Designing a minibinder against a Nannocystis quinol monooxygenase

The target is a quinol monooxygenase from Nannocystis. Its binding site spans helices, loops and strands, and combines a hydrophobic patch with several charged side chains.

Target sequence: MAIRQVITFRVQRGAAQAFIDGFGPIIDKVRGEDGCEQYELFVGHSDPDLLVMLERWRDVAAMQGALAKHYKGPDDPSVAFFRLVEGPPTRERYEV

Starting binder, 88 residues: STLDMSDEEFEKQAKLLQEEAIKEKDLNKILDFIILYARYPENPKILAAIVSALKEILKAFGEDPELKEVAEAYREFYEKILEELKKQ

Backbone model:
Amino acid sequence: MAIRQVITFRVQRGAAQAFIDGFGPIIDKVRGEDGCEQYELFVGHSDPDLLVMLERWRDVAAMQGALAKHYKGPDDPSVAFFRLVEGPPTRERYEV
Amino acid sequence: STLDMSDEEFEKQAKLLQEEAIKEKDLNKILDFIILYARYPENPKILAAIVSALKEILKAFGEDPELKEVAEAYREFYEKILEELKKQ
């Protein structure tokens, strides 16, 4: 069952570009994973500190395998950009 | 959405994330714990809530053949946070 996921991040004031720059390398790697159909980060039109990740995956198993490979823990330098996030993101999942 | 949530509010949120992760078989809730740790790495009450939730999530995922590899991938994160908590 194909899925869409919408993730909303609020970042510290003025941190959007640093967040985008830090997230970019992981986004590129995740896009190359088997079953990844969309993995894109967008900046809010009216709120520059609000960002949305749009994801589409062939199925949940493909998504979970790919994400577990690239998001191992906070001590990994490749995820240091998570320090810029204010509070937990919101996550919405849809069957497509 | 401020970073001024009380420790009690974070504990309650961690338990909700645990329950959702297990019910929905959803590793994305583990990513939320990575974010919480990255933001609050030295708060012992938050660390304890993360350790408690991850212990139950990884136990449940380890019992599921489709999630066993996910559980293994995040065991190091759990052990890292547990070690940080013990230093408190």

The target's patch includes Leu67, Tyr71, Pro74 and Phe82, and its charged residues include Asp75, Glu86, Arg91 and Arg93. The binder meets them mainly with helices 2 and 4. Each variant is made from the working design, meaning the best so far, and compared with it. However believable, all structures and binding effects here are computed, not measured.

1. With p.Asn28Gly and p.Ile81Val, the binder scores above the starting design. In helix 2, Asn28 hydrogen-bonds to the target's Gln5 and Arg91, while glycine keeps only the backbone bond to Arg91. Position 81, in helix 4, has no steady target contact before or after. Removing a side chain may let helix 2 settle more comfortably, though neither edit is tested alone. Both carry forward.

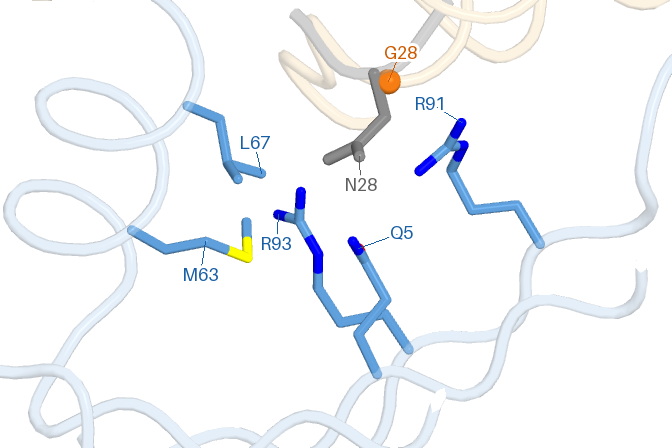
The p.Asn28Gly edit near target Gln5 and Arg91, with the old side chain gray, the new residue orange and target residues blue. Here and below, any dashes link polar atoms that lie close in one sampled model; the discussion ignores those that don't recur across predictions.

2. The pair p.Gly28Asn and p.Leu31Phe is predicted to be harmful. Asparagine regains its bond to target Gln5, but the backbone bond to target Arg91 goes. Phe31, also in helix 2, meets the same target residues as leucine, Leu67 and Tyr71, so its bulk brings no new partner. Binder Arg39 also loses its salt bridge to target Glu86.

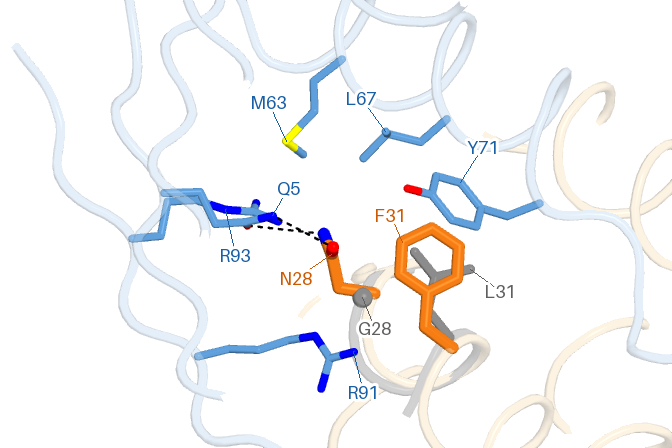
The p.Leu31Phe and p.Gly28Asn edits with target Gln5, Leu67, Tyr71 and Arg91.

3. Combining p.Asp26Gln, p.Ile34Tyr, p.Arg39Leu and p.Tyr40His gives a far poorer predicted binder. It cannot be placed reliably on the target, so its contacts are unknown. The edits remove the charges that pair with target Arg93 and Glu86, and put a large ring where Ile34 fits against target Gly73, Pro74 and Phe82. Any of these could matter, whereas the replaced Tyr40 only grazes the target.

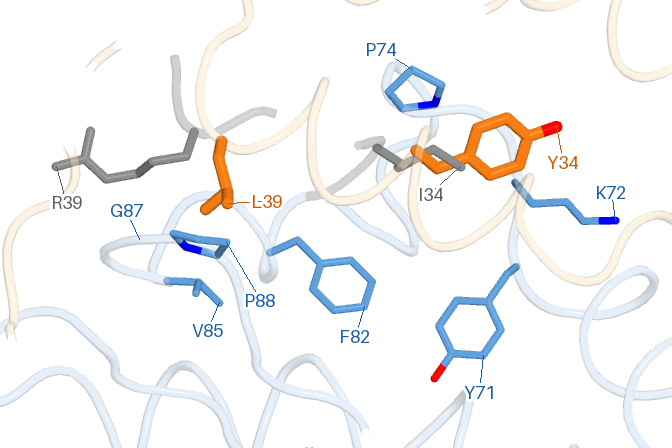
The p.Ile34Tyr and p.Arg39Leu edits with target Tyr71, Pro74, Phe82 and Val85.

4. The variant with p.Asp26Gln and p.Arg39Lys scores below the working design. In the loop before helix 2, neutral Gln26 gives up the salt bridge to target Arg93. Lys39 stays positive but leaves target Glu86 for the backbone of target Arg83 and Val85. The lost charge pairs may explain the drop, along with binder Ile34 slipping off target Gly73 and Pro74.

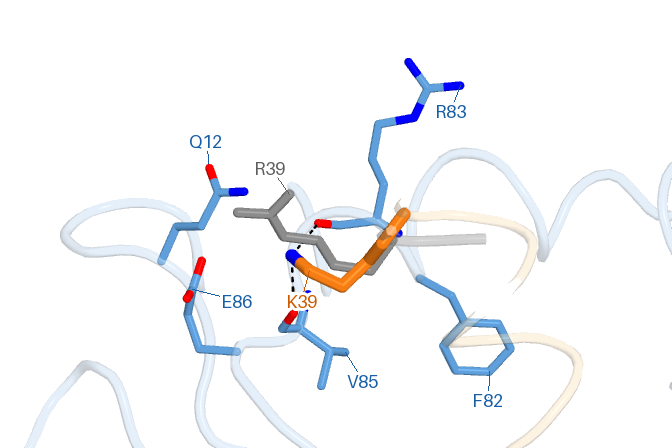
The p.Arg39Lys edit beside target Arg83, Val85 and Glu86.

5. Together, p.Ile35Leu, p.Leu36Tyr, p.Phe77Tyr and p.Lys80Met are predicted to be harmful. The binder shifts, and Leu35 in helix 2 trades target Val85 and Pro89 for Tyr71 and Val79, while its neighbor Ile34 loses its packing. Both new tyrosines keep their predecessors' partners. In helix 4, Met80 cannot replace lysine's salt bridge to target Asp75, another plausible cost.

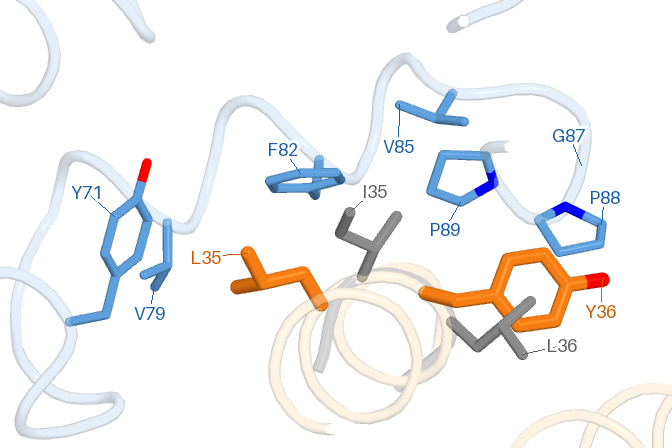
The p.Ile35Leu and p.Leu36Tyr edits with target Val79, Phe82, Val85 and Pro88.

6. A variant carrying p.Leu27Arg, p.Ile35Asn, p.Leu36Arg and p.Arg39Gly is a poorer predicted binder. With helix 2 this altered, it docks differently. Arg27 loses leucine's hold on target Gln64, polar Asn35 only brushes target Phe82 and Val85, and Gly39 cannot pair with target Glu86. Arg36 finds target Asp75 but also sits near the target's positive Arg83.

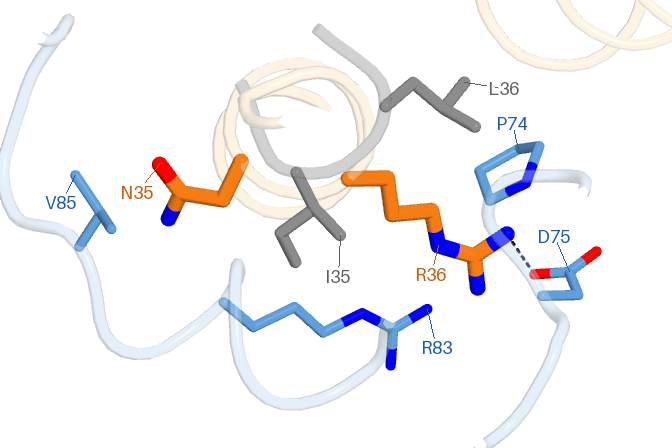
The p.Ile35Asn and p.Leu36Arg edits near target Asp75, Arg83 and Val85, with the old binder laid onto the new pose.

7. Making p.Ile34Leu and p.Pro41Lys is predicted to be helpful. Leu34 keeps target Pro74 and Phe82 and exchanges Gly73 for Tyr71 and Val79, suggesting that its shape reaches more of the hydrophobic patch. In the loop after helix 2, where proline has no steady contact, Lys41 pairs with target Asp75 despite nearby target Arg83. Either edit could be responsible, and both join the working design.

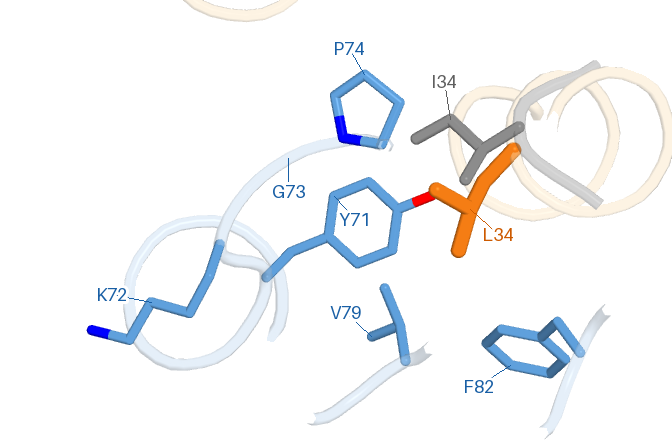
The p.Ile34Leu edit among target Tyr71, Pro74, Val79 and Phe82.

8. With p.Gly28Asn and p.Leu34Ile, the variant scores far below the working design. Ile34 only skims the patch that leucine covers. Asn28 rests against target Arg91, but neighboring binder Leu27 loses its backbone bond to target Gln64. Since Val81 and Lys41 remain in the binder, this double reversion supports the value of Gly28, Leu34 or both.

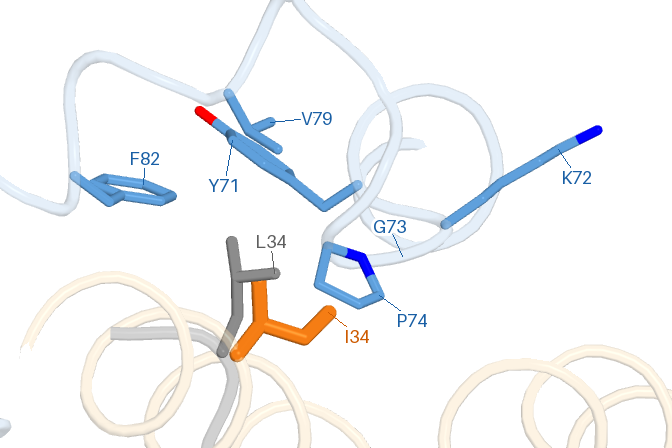
The p.Leu34Ile edit among target Tyr71, Pro74, Val79 and Phe82.

9. The edits p.Asp26Tyr and p.Phe77Gln are predicted to be very harmful. No dependable complex emerges, leaving only the old contacts as a guide. Tyrosine lacks the charge that pairs Asp26 with target Arg93, and glutamine removes the ring lying against target Pro74. Aromatic rings often stack well on proline, so both losses could count.

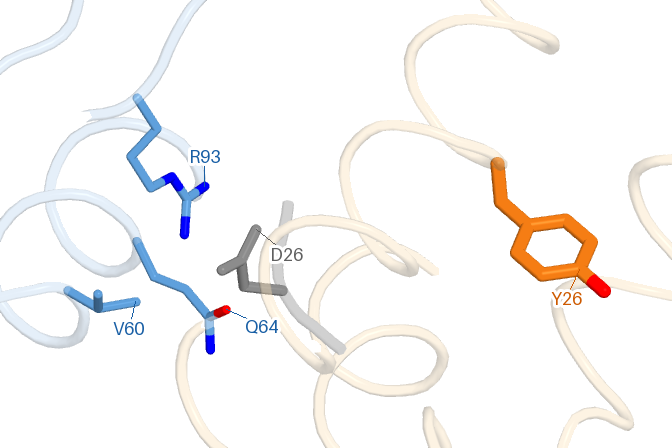
The p.Asp26Tyr edit near target Val60, Gln64 and Arg93, with the variant laid onto the earlier design's pose.

10. Introducing p.Arg39Met and p.Phe77Met makes a much poorer predicted binder. Its position on the target is uncertain. Methionine cannot reproduce Arg39's salt bridge to target Glu86, and its flexible chain may be a weak substitute for Phe77's flat face against target Pro74.

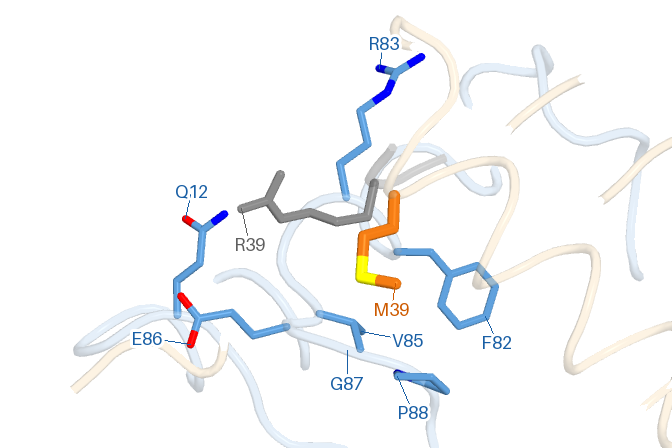
The p.Arg39Met edit beside target Arg83, Val85 and Glu86.

11. The combination of p.Leu31Phe and p.Tyr40Ile scores far below the working design. Its docking is unresolved too. Isoleucine lacks the hydroxyl that Tyr40 can offer the backbone of target Gly87, and phenylalanine may fit poorly where Leu31 meets target Leu67 and Tyr71. That reading agrees with variant 2, although Phe31 is not isolated in either.

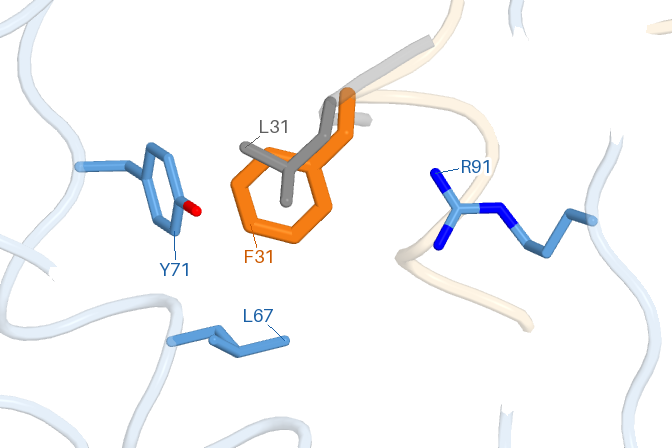
The p.Leu31Phe edit with target Leu67, Tyr71 and Arg91.

12. Pairing p.Leu31Trp with p.Asp32Glu is predicted to be harmful. Trp31 keeps leucine's partners and adds target His70, Asp76 and Phe82, while Glu32 retains the salt bridge to target Arg91 but leaves Pro89. Farther along helix 2, Tyr37 loses target Asp75 and Ala38 loses target Arg83. The larger side chains may gain local contact at the expense of the helix's overall fit.

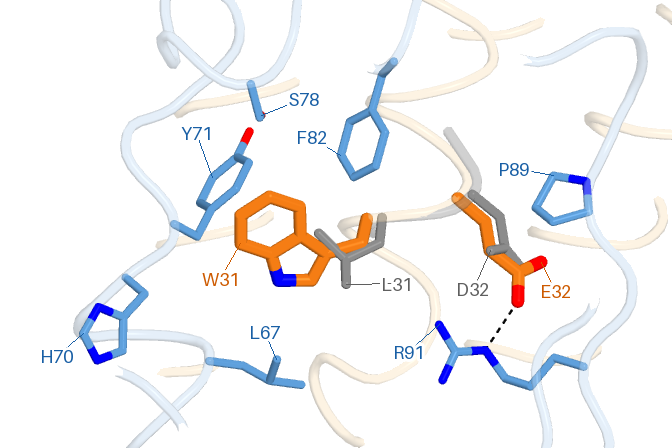
The p.Leu31Trp and p.Asp32Glu edits with target His70, Tyr71, Phe82 and Arg91.

13. With p.Met5Glu, p.Ile30Asp, p.Asp32Tyr and p.Lys80Glu, the result is a far poorer predicted binder. The pose shifts and the edited helix 2 residues swap partners: Asp30 leaves target Tyr71 for Arg91, and Tyr32 does the reverse. Near the binder's N-terminus, Glu5 loses methionine's contact with target Pro88. Glu80 reverses the charge that pairs with target Asp75, probably adding to the cost.

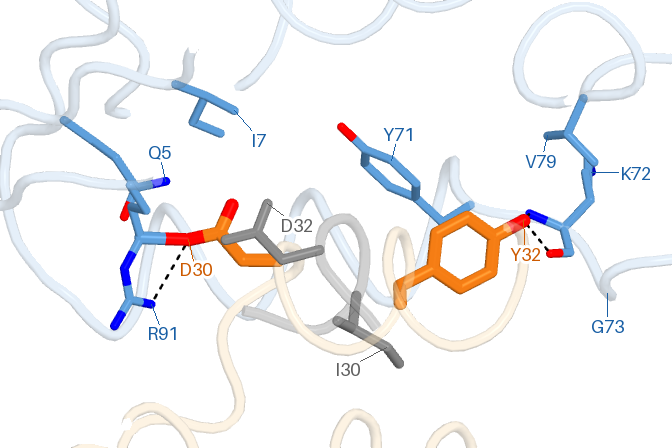
The p.Asp32Tyr and p.Ile30Asp edits near target Tyr71, Lys72 and Arg91, with the old binder laid onto the new pose.

14. The set p.Gln13Asp, p.Leu27Asp, p.Leu31Ile and p.Phe61Trp gives a better predicted binder. In a shifted pose, Asp27 still touches target Gln64 and Leu67 and adds a salt bridge to target Arg93, while binder Asp26 switches to target Arg91. Ile31 adds target Phe82 to leucine's partners. Asp13 in helix 1 loses target Pro88, and position 61 in helix 3 still has no steady contact. Charge matching and hydrophobic fit are plausible reasons, but cannot be separated. All four edits carry forward.

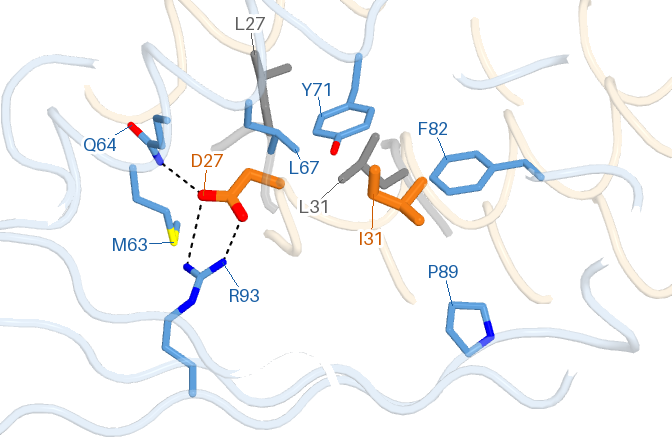
The p.Leu27Asp and p.Leu31Ile edits with target Gln64, Leu67, Phe82 and Arg93.

15. Applying p.Ile30Tyr and p.Tyr37Ala is predicted to be strongly harmful. Tyr30 keeps target Leu67 but replaces packing against target Tyr71 with a bond to its backbone. Ala37 still touches target Pro74 but no longer reaches Val79, and binder Ala38 loses target Phe82 and Arg83. Helix 2 appears less well seated.

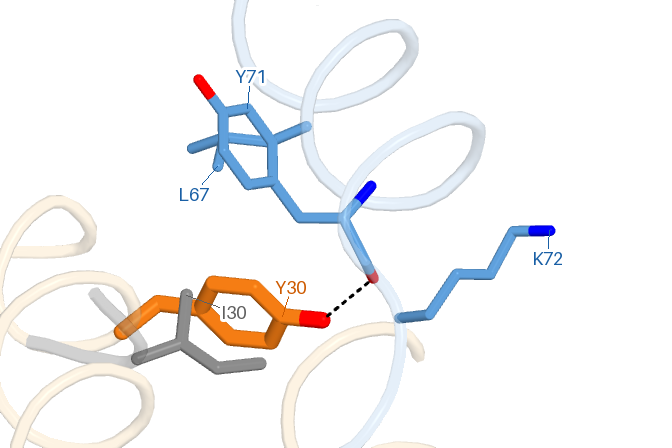
The p.Ile30Tyr edit beside target Leu67, Tyr71 and Lys72.

16. A variant with p.Ile30Gly and p.Tyr37Asn scores far below the working design. No trustworthy placement is found. Glycine removes the side chain covering target Leu67 and Tyr71, and asparagine replaces the ring over target Pro74 and Val79. Both also favor helices less, so helix 2 itself may suffer.

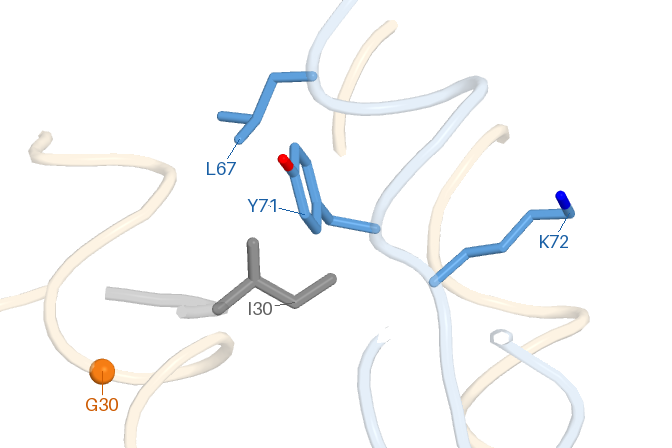
The p.Ile30Gly edit near target Leu67 and Tyr71, with the variant laid onto the earlier design's pose.

17. The pair p.Ile31Met and p.Phe77Tyr yields a much poorer predicted binder. Met31 keeps target Phe82 but turns from Leu67 and Tyr71 toward the target's Ile7 and Phe9. Binder Ile30 loses target Leu67 and Tyr71 too. Tyr77 stays on target Pro74 but lacks Phe77's backbone bond to target Lys72. Releasing this stretch of the target is a likely cause.

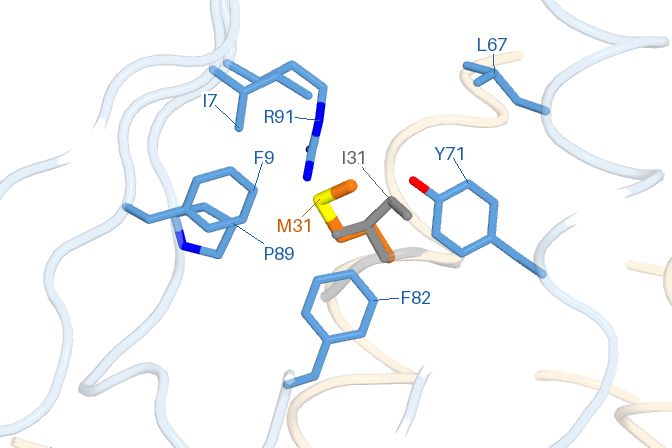
The p.Ile31Met edit among target Ile7, Phe9, Leu67, Tyr71 and Phe82.

The best design is variant 14, a far better predicted binder than the start. It carries p.Gln13Asp, p.Leu27Asp, p.Asn28Gly, p.Leu31Ile, p.Ile34Leu, p.Pro41Lys, p.Phe61Trp and p.Ile81Val.

Final sequence: STLDMSDEEFEKDAKLLQEEAIKEKDDGKIIDFLILYARYKENPKILAAIVSALKEILKAWGEDPELKEVAEAYREFYEKVLEELKKQ

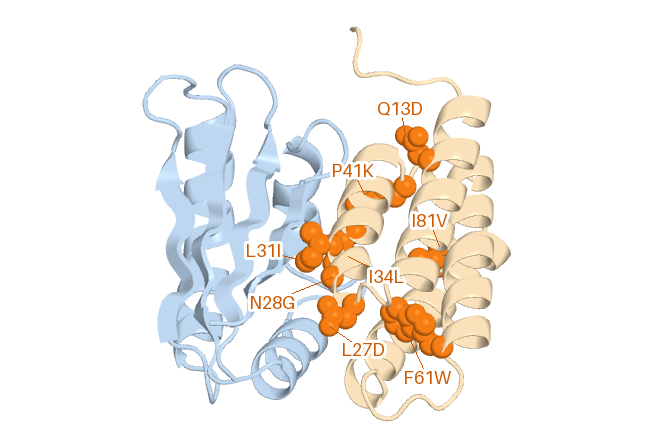
The whole final complex, with the target pale blue, the binder pale orange and side chains that differ from the start as orange spheres.

The predictions favor a helix that lays medium-sized aliphatic side chains across the target's Leu67, Tyr71 and Phe82. Binder Ile30, Ile31, Leu34 and Ile35 form this core, with Tyr37 and Ala38 extending it over target Val79. From helix 4, they favor Phe77 against target Pro74.

Around that core, the favored binder has aspartates at 26, 27 and 32 facing target Arg91 and Arg93, with a small Gly28 among them. It also keeps a positive Lys80 opposite target Asp75, and Arg39 beside the target loop containing Val85 and Glu86.

Because edits always come in groups, the cautions are inferences. On the binder, the predictions favor avoiding aromatics or methionine at 31, polar or tiny residues at 30 and 35, small residues at 37, replacements for Arg39 or Phe77, and loss of charge at 26, 32 or 80. Matching shape and charge appears to serve this target better than adding bulk.